The target is a PaaI family thioesterase from a Saprospiraceae bacterium. The binding site is a face of neighbouring strands, with a mix of hydrophobic and polar side chains, together with the loops at its edge.

Target sequence: MEEWSETKANEIISELMLSNDAFSKWLGVRVDLVKESSVEISCNITETMTNGFHVAHGGIVFSLCDSALAFHSNSWGRKALSIETSINHLSPIRVGEKITAKTSIIKVGKSIGNFLIEAYNQDDKKVAIMKGMVFYLGDRWA

The starting design is a 90-residue minibinder: MSEELSIDEENVSARAELDEDGNWVVTVEVRLPGGPWFSNRFIVSADIVGPDELEEFARDLVEVGRALVEQFGDDIEALALVFKIRVSAR

Computed backbone of the complex, before any changes:
């Protein structure tokens, strides 16, 4: 596995991935922390994100966690493709909340990366947990 | 090419079997010390993980399993959040 660099990771996440990611921009993603051990991103929940029960659609928190997975897994410089993800929804999320997704490493190997992503609201209440596995492609980010 | 690969250790195993649709059906099982077995099962296309990559993929899955036991060995509830539970009478 290639050595991790904060400068390279920030370039990949900010300049190569997020800047070209219309979906994450629509979601209002902000990058709060970039470290080898963890990536943290956040967004605010708007009226356009609600379902018919007046809570945020489950896909919103899934998408935030998925972006966090993508940013962290790709931050070593090799392109990573998600091959399996699973989310548990632990608490409803409402308009006006700020949701932060925080990643942690289970294992980053030669061909796979396995991560845990935890989502918290502004009151530090855990609202979702996602696990994600990626497969490292042969391609690189520059 | 191989239609199946299995690596079995005392507290961790990884298995990949090719199904009729061209997907690897992957099972990773971990056991907490003195505790139950937990498993995660998923599917990945053989077009993504090709036959030449299968053995390294499976070895990395065993390493993932070891990392799970190492990181969560004292916290059954945290481990359950990572895996869908397969209850085993072991």
């Amino acid at each position: 596995m290639e050595e991790w660099s904060e400068t390279k990771a920030n370039e990949i996440i900010s300049e190569l991935m997020l800047s070209n990611d219309a979906f994450s921009k629509w979601l209002g993603v902000r990058v709060d922390l970039v470290k080898e051990s963890s990536v943290e991103i956040s967004c605010n929940i708007t009226e356009t994100m609600t379902n018919g029960f007046h809570v945020a659609h489950g896909g919103i928190v899934f998408s935030l966690c998925d972006s966090a997975l993508a940013f962290h897994s790709n931050s070593w410089g090799r392109k990573a493709l998600s091959i399996e993800t699973s989310i548990n929804h632990l608490s409803p999320i409402r308009v006006g909340e700020k949701i932060t997704a925080k990643t942690s490493i289970i294992k980053v190997g030669k061909s796979i990366g396995n991560f845990l992503i935890e989502a918290y609201n502004q009151d530090d209440k855990k609202v979702a947990i996602m696990k994600g596995m990626v497969f490292y492609l042969g391609d690189r980010w520059a | 090419m191989s239609e199946e690969l299995s690596i079995d250790e005392e507290n961790v195993s990884a298995r990949a079997e090719l199904d009729e649709d061209g997907n690897w059906v992957v099972t990773v099982e971990v056991r907490l010390p003195g505790g139950p077995w937990f498993s995660n099962r998923f599917i990945v296309s053989a077009d993504i993980v090709g036959p030449d990559e299968l053995e390294e993929f499976a070895r990395d899955l065993v390493e993932v399993g070891r990392a799970l036991v190492e990181q969560f060995g004292d916290d059954i509830e945290a481990l359950a959040l990572v895996f869908k539970i397969r209850v085993s009478a072991r």

All structures and binding outcomes here are computed predictions, not laboratory measurements.

The binder's first helix makes most of the starting contacts, lying against target I106, I112, M133 and F135 and reaching the target loop from G109 to S111. Its fourth strand rests on target I83, E84 and M133, and its second helix meets target I129. Each mutant is built on the best design so far and compared with it. Because changes come in groups, explanations for their effects are inferences.

## Mutant 1

The first changes are G34->S/A78->M/L81->I. Binder L81, in the second helix, touches target I129, while nearby A78 and the loop residue G34 have no steady target contact. Predicted affinity for the target improves, and all three changes are kept.

Binder M78 now joins I81 against target I129, although binder K84 loses a hydrogen bond to target N88. The longer methionine may help by covering more hydrophobic surface.

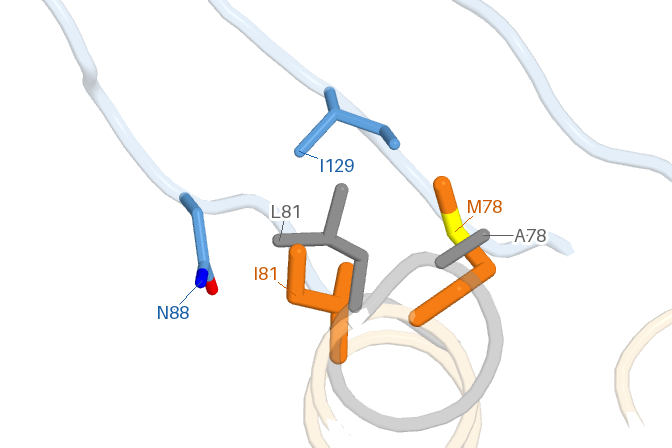
Binder L81->I and A78->M near target N88 and I129, with old side chains gray, new ones orange and target residues blue. Each close-up shows one of several predicted models, with close polar atoms joined by dashes; some don't hold up in repeat predictions, and the text doesn't count them.

## Mutant 2

In D60->P/E63->A/I81->V, binder D60 starts out hydrogen-bonded to target K110 and S111, E63 grazes target K107, and I81 touches target I129. Think of this set as a large downgrade to predicted binding. It is discarded.

The mutant has no reliable modelled position on the target. Proline cannot reproduce the aspartate's hydrogen bonds and tends to break helices, making it a likely cause.

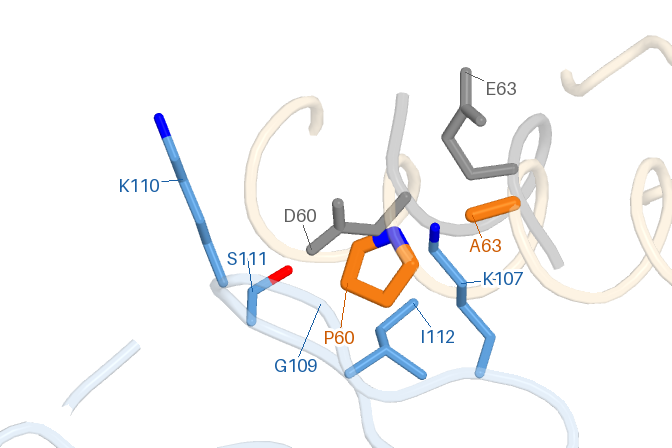
D60->P and E63->A, overlaid on the earlier pose, beside target K107 and G109 to I112.

## Mutant 3

Next comes D47->R/V64->H/Q71->R/F72->Y. Binder V64 rests on target K107 and N114, Q71 hydrogen-bonds to the backbone of target I106, and the other two make no steady contact. This mutant is predicted to bind less tightly than the best design so far and is set aside.

H64 touches only target N114, R71 loses the hydrogen bond, and binder A67 and M78 lose their target contacts. Together, these losses could explain the decline.

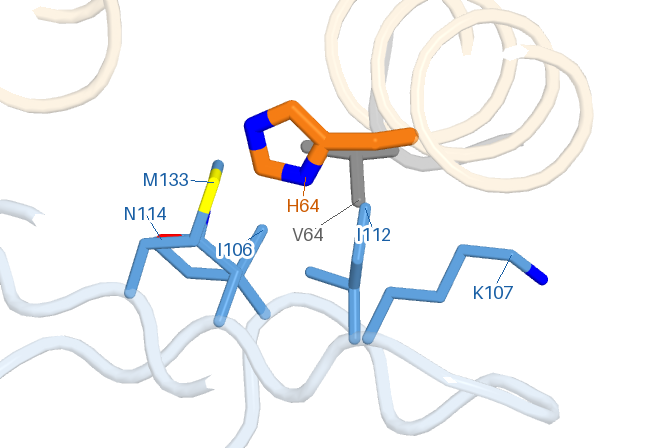
V64->H among target I106, K107, I112, N114 and M133.

## Mutant 4

F57->Y/E63->Q/V64->A/A67->R alters the first helix. Binder F57 sits against target I83, I112 and F135, while the other three lie along target I106, K107 and N114. The combination is expected to weaken binding greatly and is dropped.

No dependable bound arrangement emerges. A hydroxyl in a hydrophobic patch, lost packing at binder position 64, or an arginine near target K107 might each contribute.

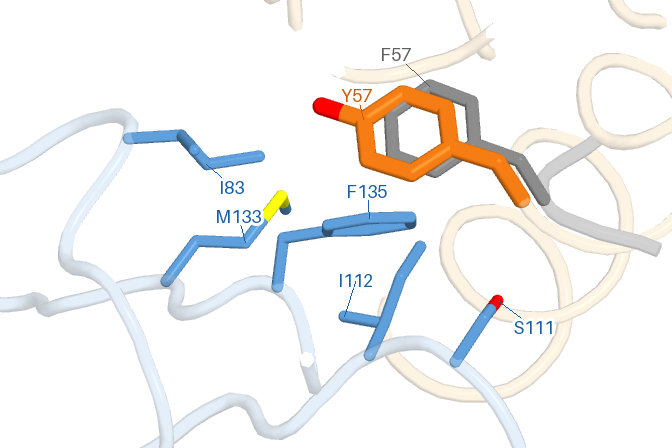
F57->Y, overlaid on the earlier pose, with target I83, I112, M133 and F135.

## Mutant 5

The changes are N40->Q/I48->V/V49->S/D60->Y. Binder N40 brushes target E84 and K131, loop residues I48 and V49 cover target F135, and D60 bonds to the target loop. Predicted binding is far worse than that of the best design so far, which stays in place.

The binder cannot be placed with confidence. Tyrosine removes the carboxylate that holds the target loop, and the smaller side chains at 48 and 49 probably cover less hydrophobic surface.

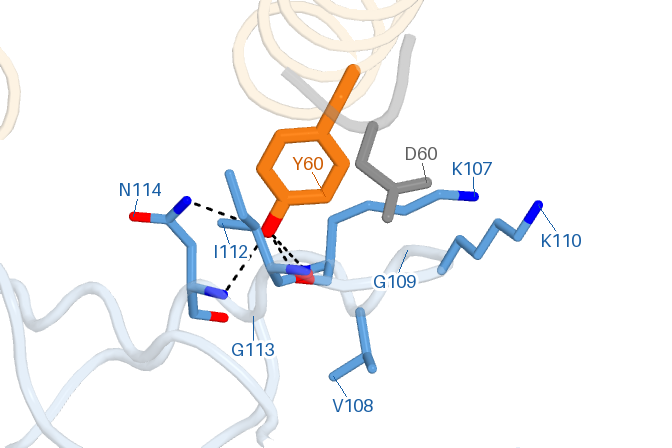
D60->Y beside target K107, G109, K110, I112 and N114.

## Mutant 6

In D47->R/E53->R/V87->L, only binder E53, on the first helix, has a steady contact to begin with, against target F135. The other two lie in loops. Modelled affinity improves greatly, and this becomes the best design so far.

R53 keeps that contact and adds hydrogen bonds to target S111 and the backbone of Y136 and L137. Binder E56 also gains a bond to target S111 as D60 loses one. Arginine can donate hydrogen bonds to backbone carbonyls, which glutamate cannot, so it is a plausible source of the gain.

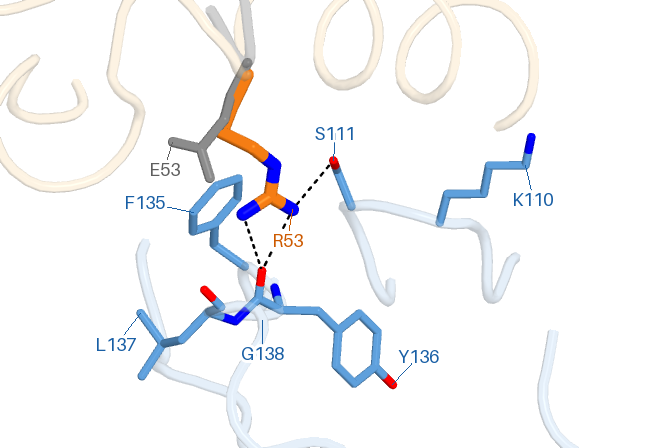
E53->R with target S111, F135, Y136 and L137.

## Mutant 7

This mutant carries V64->H/R66->K/L68->M/F83->L. Binder V64 touches target K107 and N114, L68 touches target I106, and helix residues R66 and F83 have no steady partner. Think of the set as a predicted upgrade to binding. All four changes carry forward.

H64 hydrogen-bonds to target N114 and the backbone of I112, while M68 spans target I106 and N114. Binder V82 and K84 gain contacts too. The same histidine makes neither bond in mutant 3, so its value seems to depend on its surroundings.

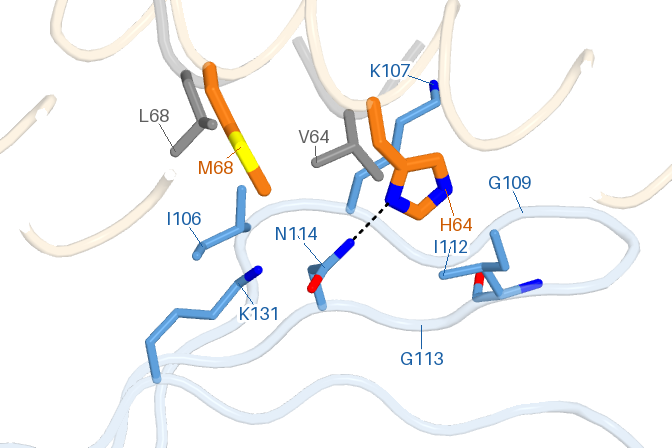
V64->H and L68->M with target I106, K107, I112, G113 and N114.

## Mutant 8

D60->P/L61->V/E63->A changes the middle of the first helix. Binder D60 bonds to the backbone of target K110, S111 and I112, L61 lies on target I112 and M133, and E63 skims target K107. The mutant is computed to bind far less tightly than the best design so far and is discarded.

Its placement is uncertain, as in mutant 2. Both share D60->P and E63->A, and the proline is the stronger suspect because E63 has so little contact.

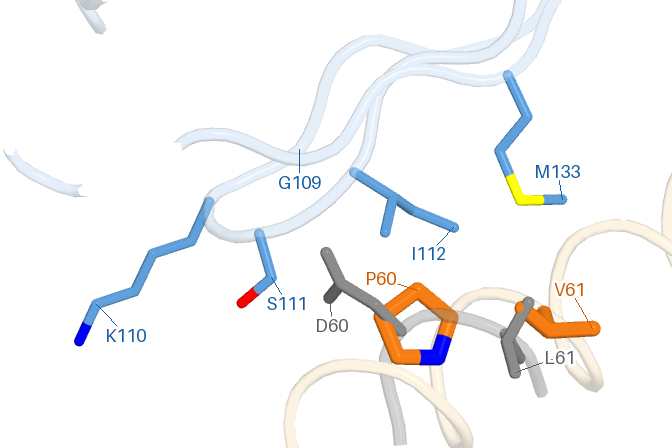
D60->P and L61->V near target G109 to I112 and M133.

## Mutant 9

Consider V49->R/E56->D/Q71->A/K84->L. Binder V49 touches target F135, while E56 and Q71 hydrogen-bond to target S111 and I106, respectively. Binder K84, in a loop, forms a salt bridge with target E84 and bonds to the target backbone. These changes are expected to weaken binding sharply, and none is kept.

There is no trustworthy pose to inspect. Leucine cannot replace the lysine's polar interactions, which may matter, but the other changes could share the blame.

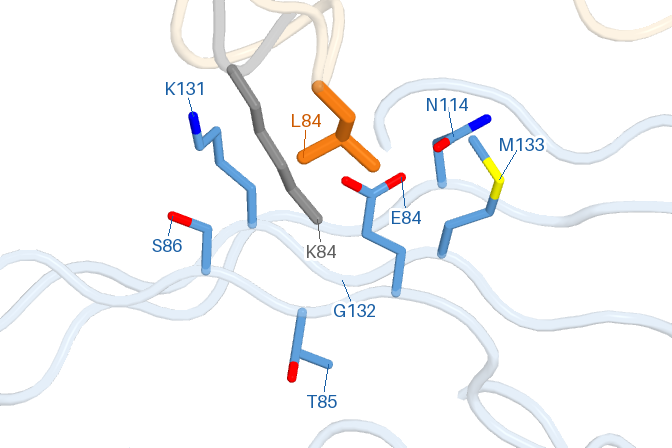
Binder K84->L facing target E84, T85, S86 and K131.

## Mutant 10

In E56->L/F57->S/D60->E, binder E56 and D60 both start out bonded to the target loop, and F57 contacts target I83, I112 and F135. Predicted binding is on par with that of the best design so far, so the changes are not adopted.

E60 preserves the aspartate's three backbone hydrogen bonds. L56 retains only target K110, and S57 only target I112. Either the lost ring is dispensable or the other changes compensate for it; the contacts do not settle which.

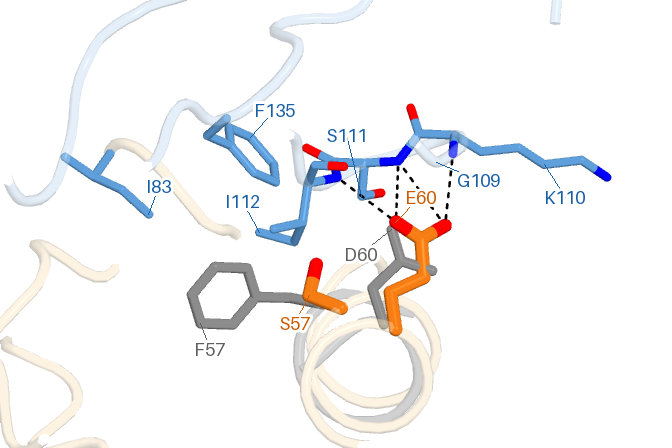
D60->E and F57->S with target I83, G109 to I112 and F135.

## Mutant 11

F57->H/E63->Q/H64->R again involves binder F57 on its hydrophobic patch and E63 beside target K107, along with H64, which hydrogen-bonds to target I112 and N114. Predicted affinity worsens greatly, and the mutant is dropped.

The modelled complex is unreliable. Arginine may be too long for the space histidine occupies at 64, though its effect cannot be separated from the others.

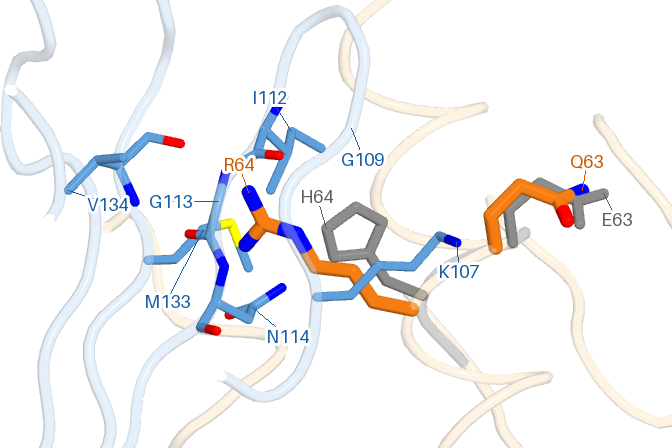
H64->R and E63->Q, overlaid on the earlier pose, near target K107, I112 and N114.

## Mutant 12

F57->L/F72->L/I81->F exchanges hydrophobic side chains. Binder F57 touches target I83, I112 and F135, F72 now meets target I106, and I81 lightly contacts target N88, I129 and K131. Think of this as a large downgrade to modelled binding. It is not carried forward.

The binder shifts on the target. L57 loses target I83, neither L72 nor F81 holds a steady contact, and R53 loses its bond to target S111. Preserving hydrophobic character is apparently not enough to preserve the fit.

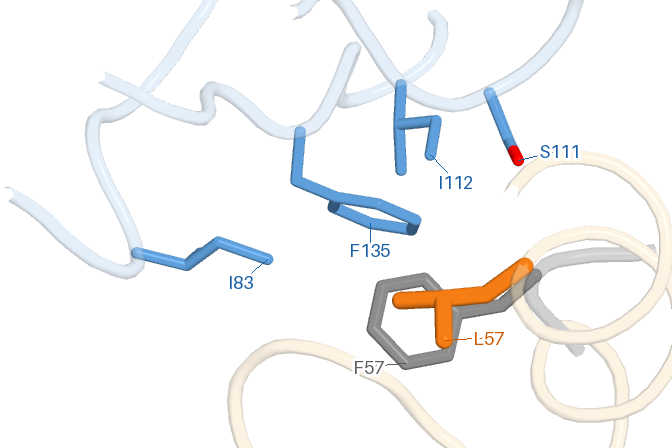
F57->L with target I83, S111, I112 and F135.

## Mutant 13

The changes are I48->P/F57->Y/K84->A. Binder I48 lies on target L81 and F135, F57 also touches target F135, and binder K84 pairs with target E84. This mutant is predicted to bind much less tightly than the best design so far and is set aside.

No clear binding pose is found. As in mutant 9, the salt-bridging lysine is gone, but the tyrosine or a loop reshaped by proline could also be responsible.

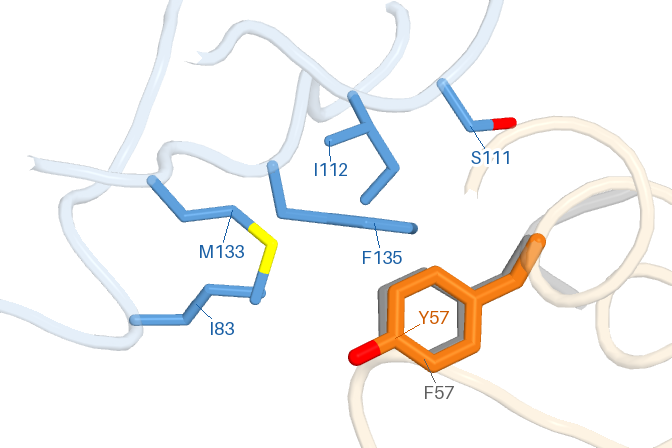
F57->Y among target I83, S111, I112, M133 and F135.

## Mutant 14

In N40->K/V49->I/Q71->L, binder N40 on the fourth strand just reaches target E84, V49 touches target F135, and Q71 bonds to the backbone of target I106. The set is expected to weaken binding and is not kept.

K40 gains a salt bridge to target E84 but also approaches the positive target K131. I49 and L71 rest against the same partners as before, while binder R53 and E56 lose their bonds to target S111. Repulsion and lost hydrogen bonds may outweigh the new charge pair.

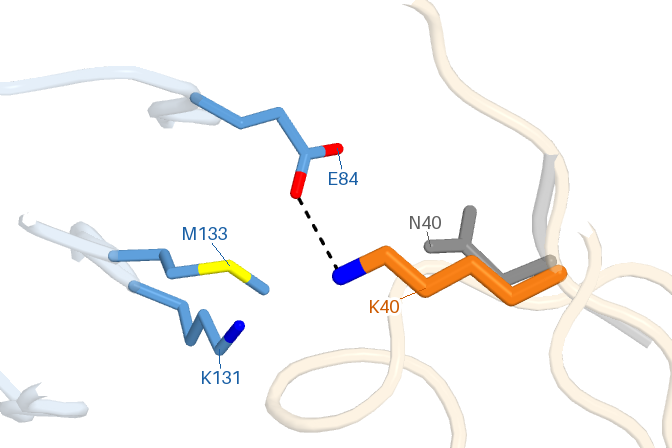
N40->K near target E84, K131 and M133.

## Mutant 15

E56->D/F57->Y/K84->E replaces binder residues that contact, respectively, the target loop, the patch around target F135, and target E84. Computed binding is far worse than that of the best design so far, which is retained.

D56 forms a salt bridge with target K110, but Y57 loses target I83 and the binder's new E84 only grazes target S86. Putting a negative charge opposite target E84 probably turns attraction into repulsion.

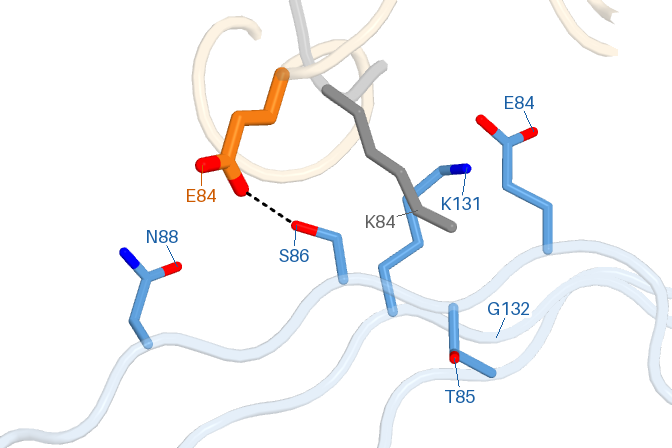
Binder K84->E with target E84, S86, N88 and K131.

## Mutant 16

Next is E56->D/D60->V/I81->V. Binder E56 and D60 hydrogen-bond to the target loop, and I81 sits loosely by target I129. Predicted affinity falls steeply, so the changes are discarded.

The binder's position is again unresolved. Valine's side chain cannot accept hydrogen bonds, and every mutant so far without a carboxylate at 60 fares badly, suggesting that this group anchors the binder.

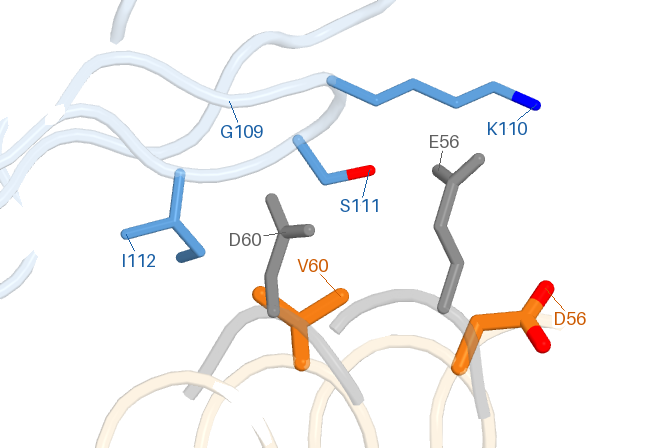
D60->V and E56->D beside target G109 to I112.

## Mutant 17

In D8->V/A67->V/V69->I, binder A67 touches target K107, while D8 on the first strand and V69 on the first helix have no steady target contact. Think of these changes as an upgrade to predicted binding. They are all kept.

V67 still rests on target K107, the other two gain no contact, and binder H64 and Q71 each lose a bond to the target backbone. The contacts do not explain the improvement.

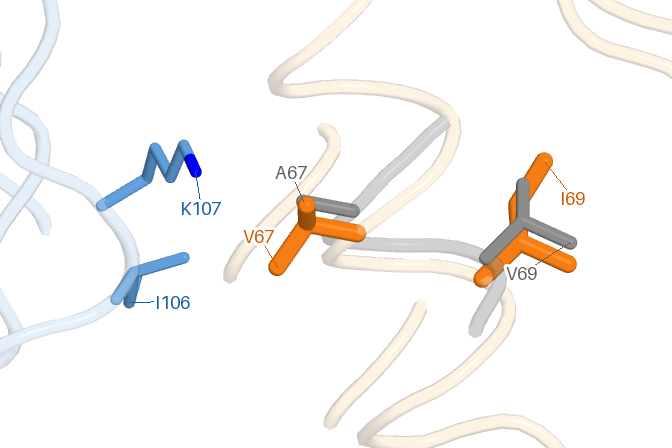
A67->V and V69->I with target I106 and K107.

## Mutant 18

This mutant carries F42->Y/V44->I/E56->R/D60->E. On the binder's fourth strand, F42 touches target E84 and M133 and V44 touches target I83, while E56 and D60 bond to the target loop. It is predicted to bind less tightly than the best design so far and is dropped.

Y42, I44 and E60 keep their partners, but R56 loses the hydrogen bond to target S111, and binder V82 loses a backbone bond to target K131. Since mutant 10 tolerates L56 alongside E60, a positive charge next to target K110 is a plausible problem.

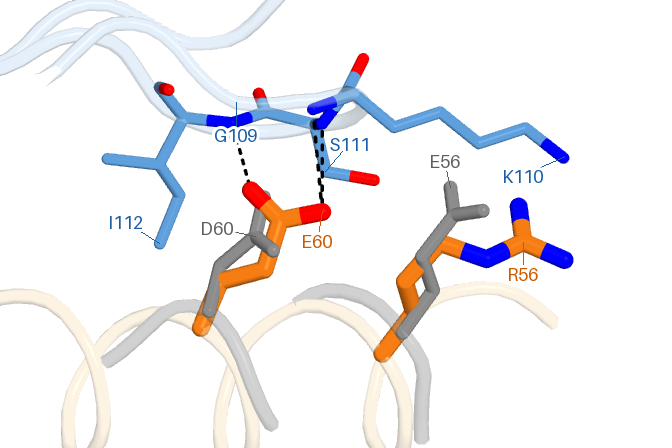
D60->E and E56->R beside target G109 to I112.

## Mutant 19

The changes are R53->A/E56->R/K84->Q. Binder R53 hydrogen-bonds to target S111, Y136 and L137, E56 bonds to target S111, and binder K84 pairs with target E84. The combination is expected to weaken binding greatly and is not adopted.

A53 scarcely reaches target F135, and R56 touches the target loop without bonding to it. Q84 hydrogen-bonds to target E84 and K131 but cannot form a salt bridge. The combined loss of charged interactions likely accounts for the drop.

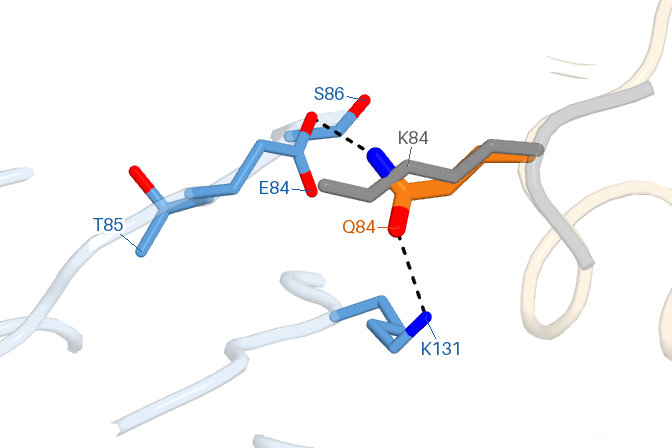
Binder K84->Q with target E84, T85, S86 and K131.

## What the target asks of a binder

The best design overall is mutant 17, which also carries the changes from mutants 1, 6 and 7. It has a confidently modelled interface and is predicted to bind far better than the starting design.

Final sequence: MSEELSIVEENVSARAELDEDGNWVVTVEVRLPSGPWFSNRFIVSARIVGPDRLEEFARDLVEHGKVMIEQFGDDIEMLAIVLKIRLSAR

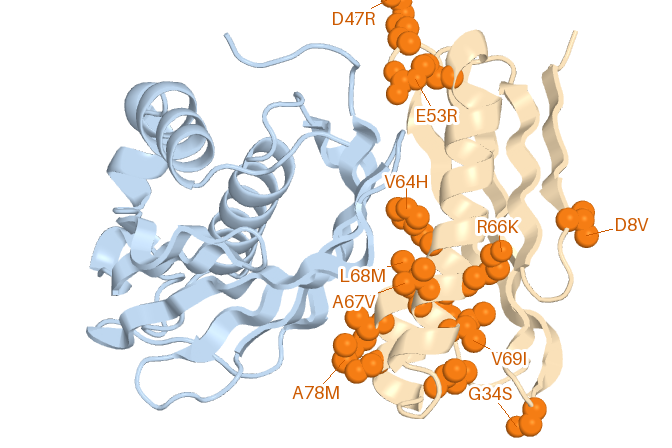
The whole final complex, with the target pale blue, the binder pale orange and side chains that differ from the start as orange spheres.

The predictions most consistently favor a carboxylate at binder position 60, facing the backbone of target K110, S111 and I112. Aspartate and glutamate both make these bonds. They also favor arginine at 53, reaching the backbone of target Y136 and L137, and lysine at 84, paired with target E84. Glutamate at 56 and histidine at 64 add bonds to target S111 and N114, respectively, though their value depends on context.

Around these polar contacts, the favored design places hydrophobic side chains. Binder positions 42, 44, 48, 49, 57 and 61 cover the patch formed by target L81, I83, I112, M133 and F135. Binder M68 and V82 meet target I106, and binder M78 and I81 meet target I129. Phenylalanine is the best-supported choice at 57, although serine is tolerated in one combination.

The predictions disfavor proline or other uncharged replacements at binder position 60, loss of the lysine at 84, arginine or aspartate at 56, and tyrosine at 57. Each of these appears only alongside other changes, so the repeated patterns are a safer guide than any single mutant.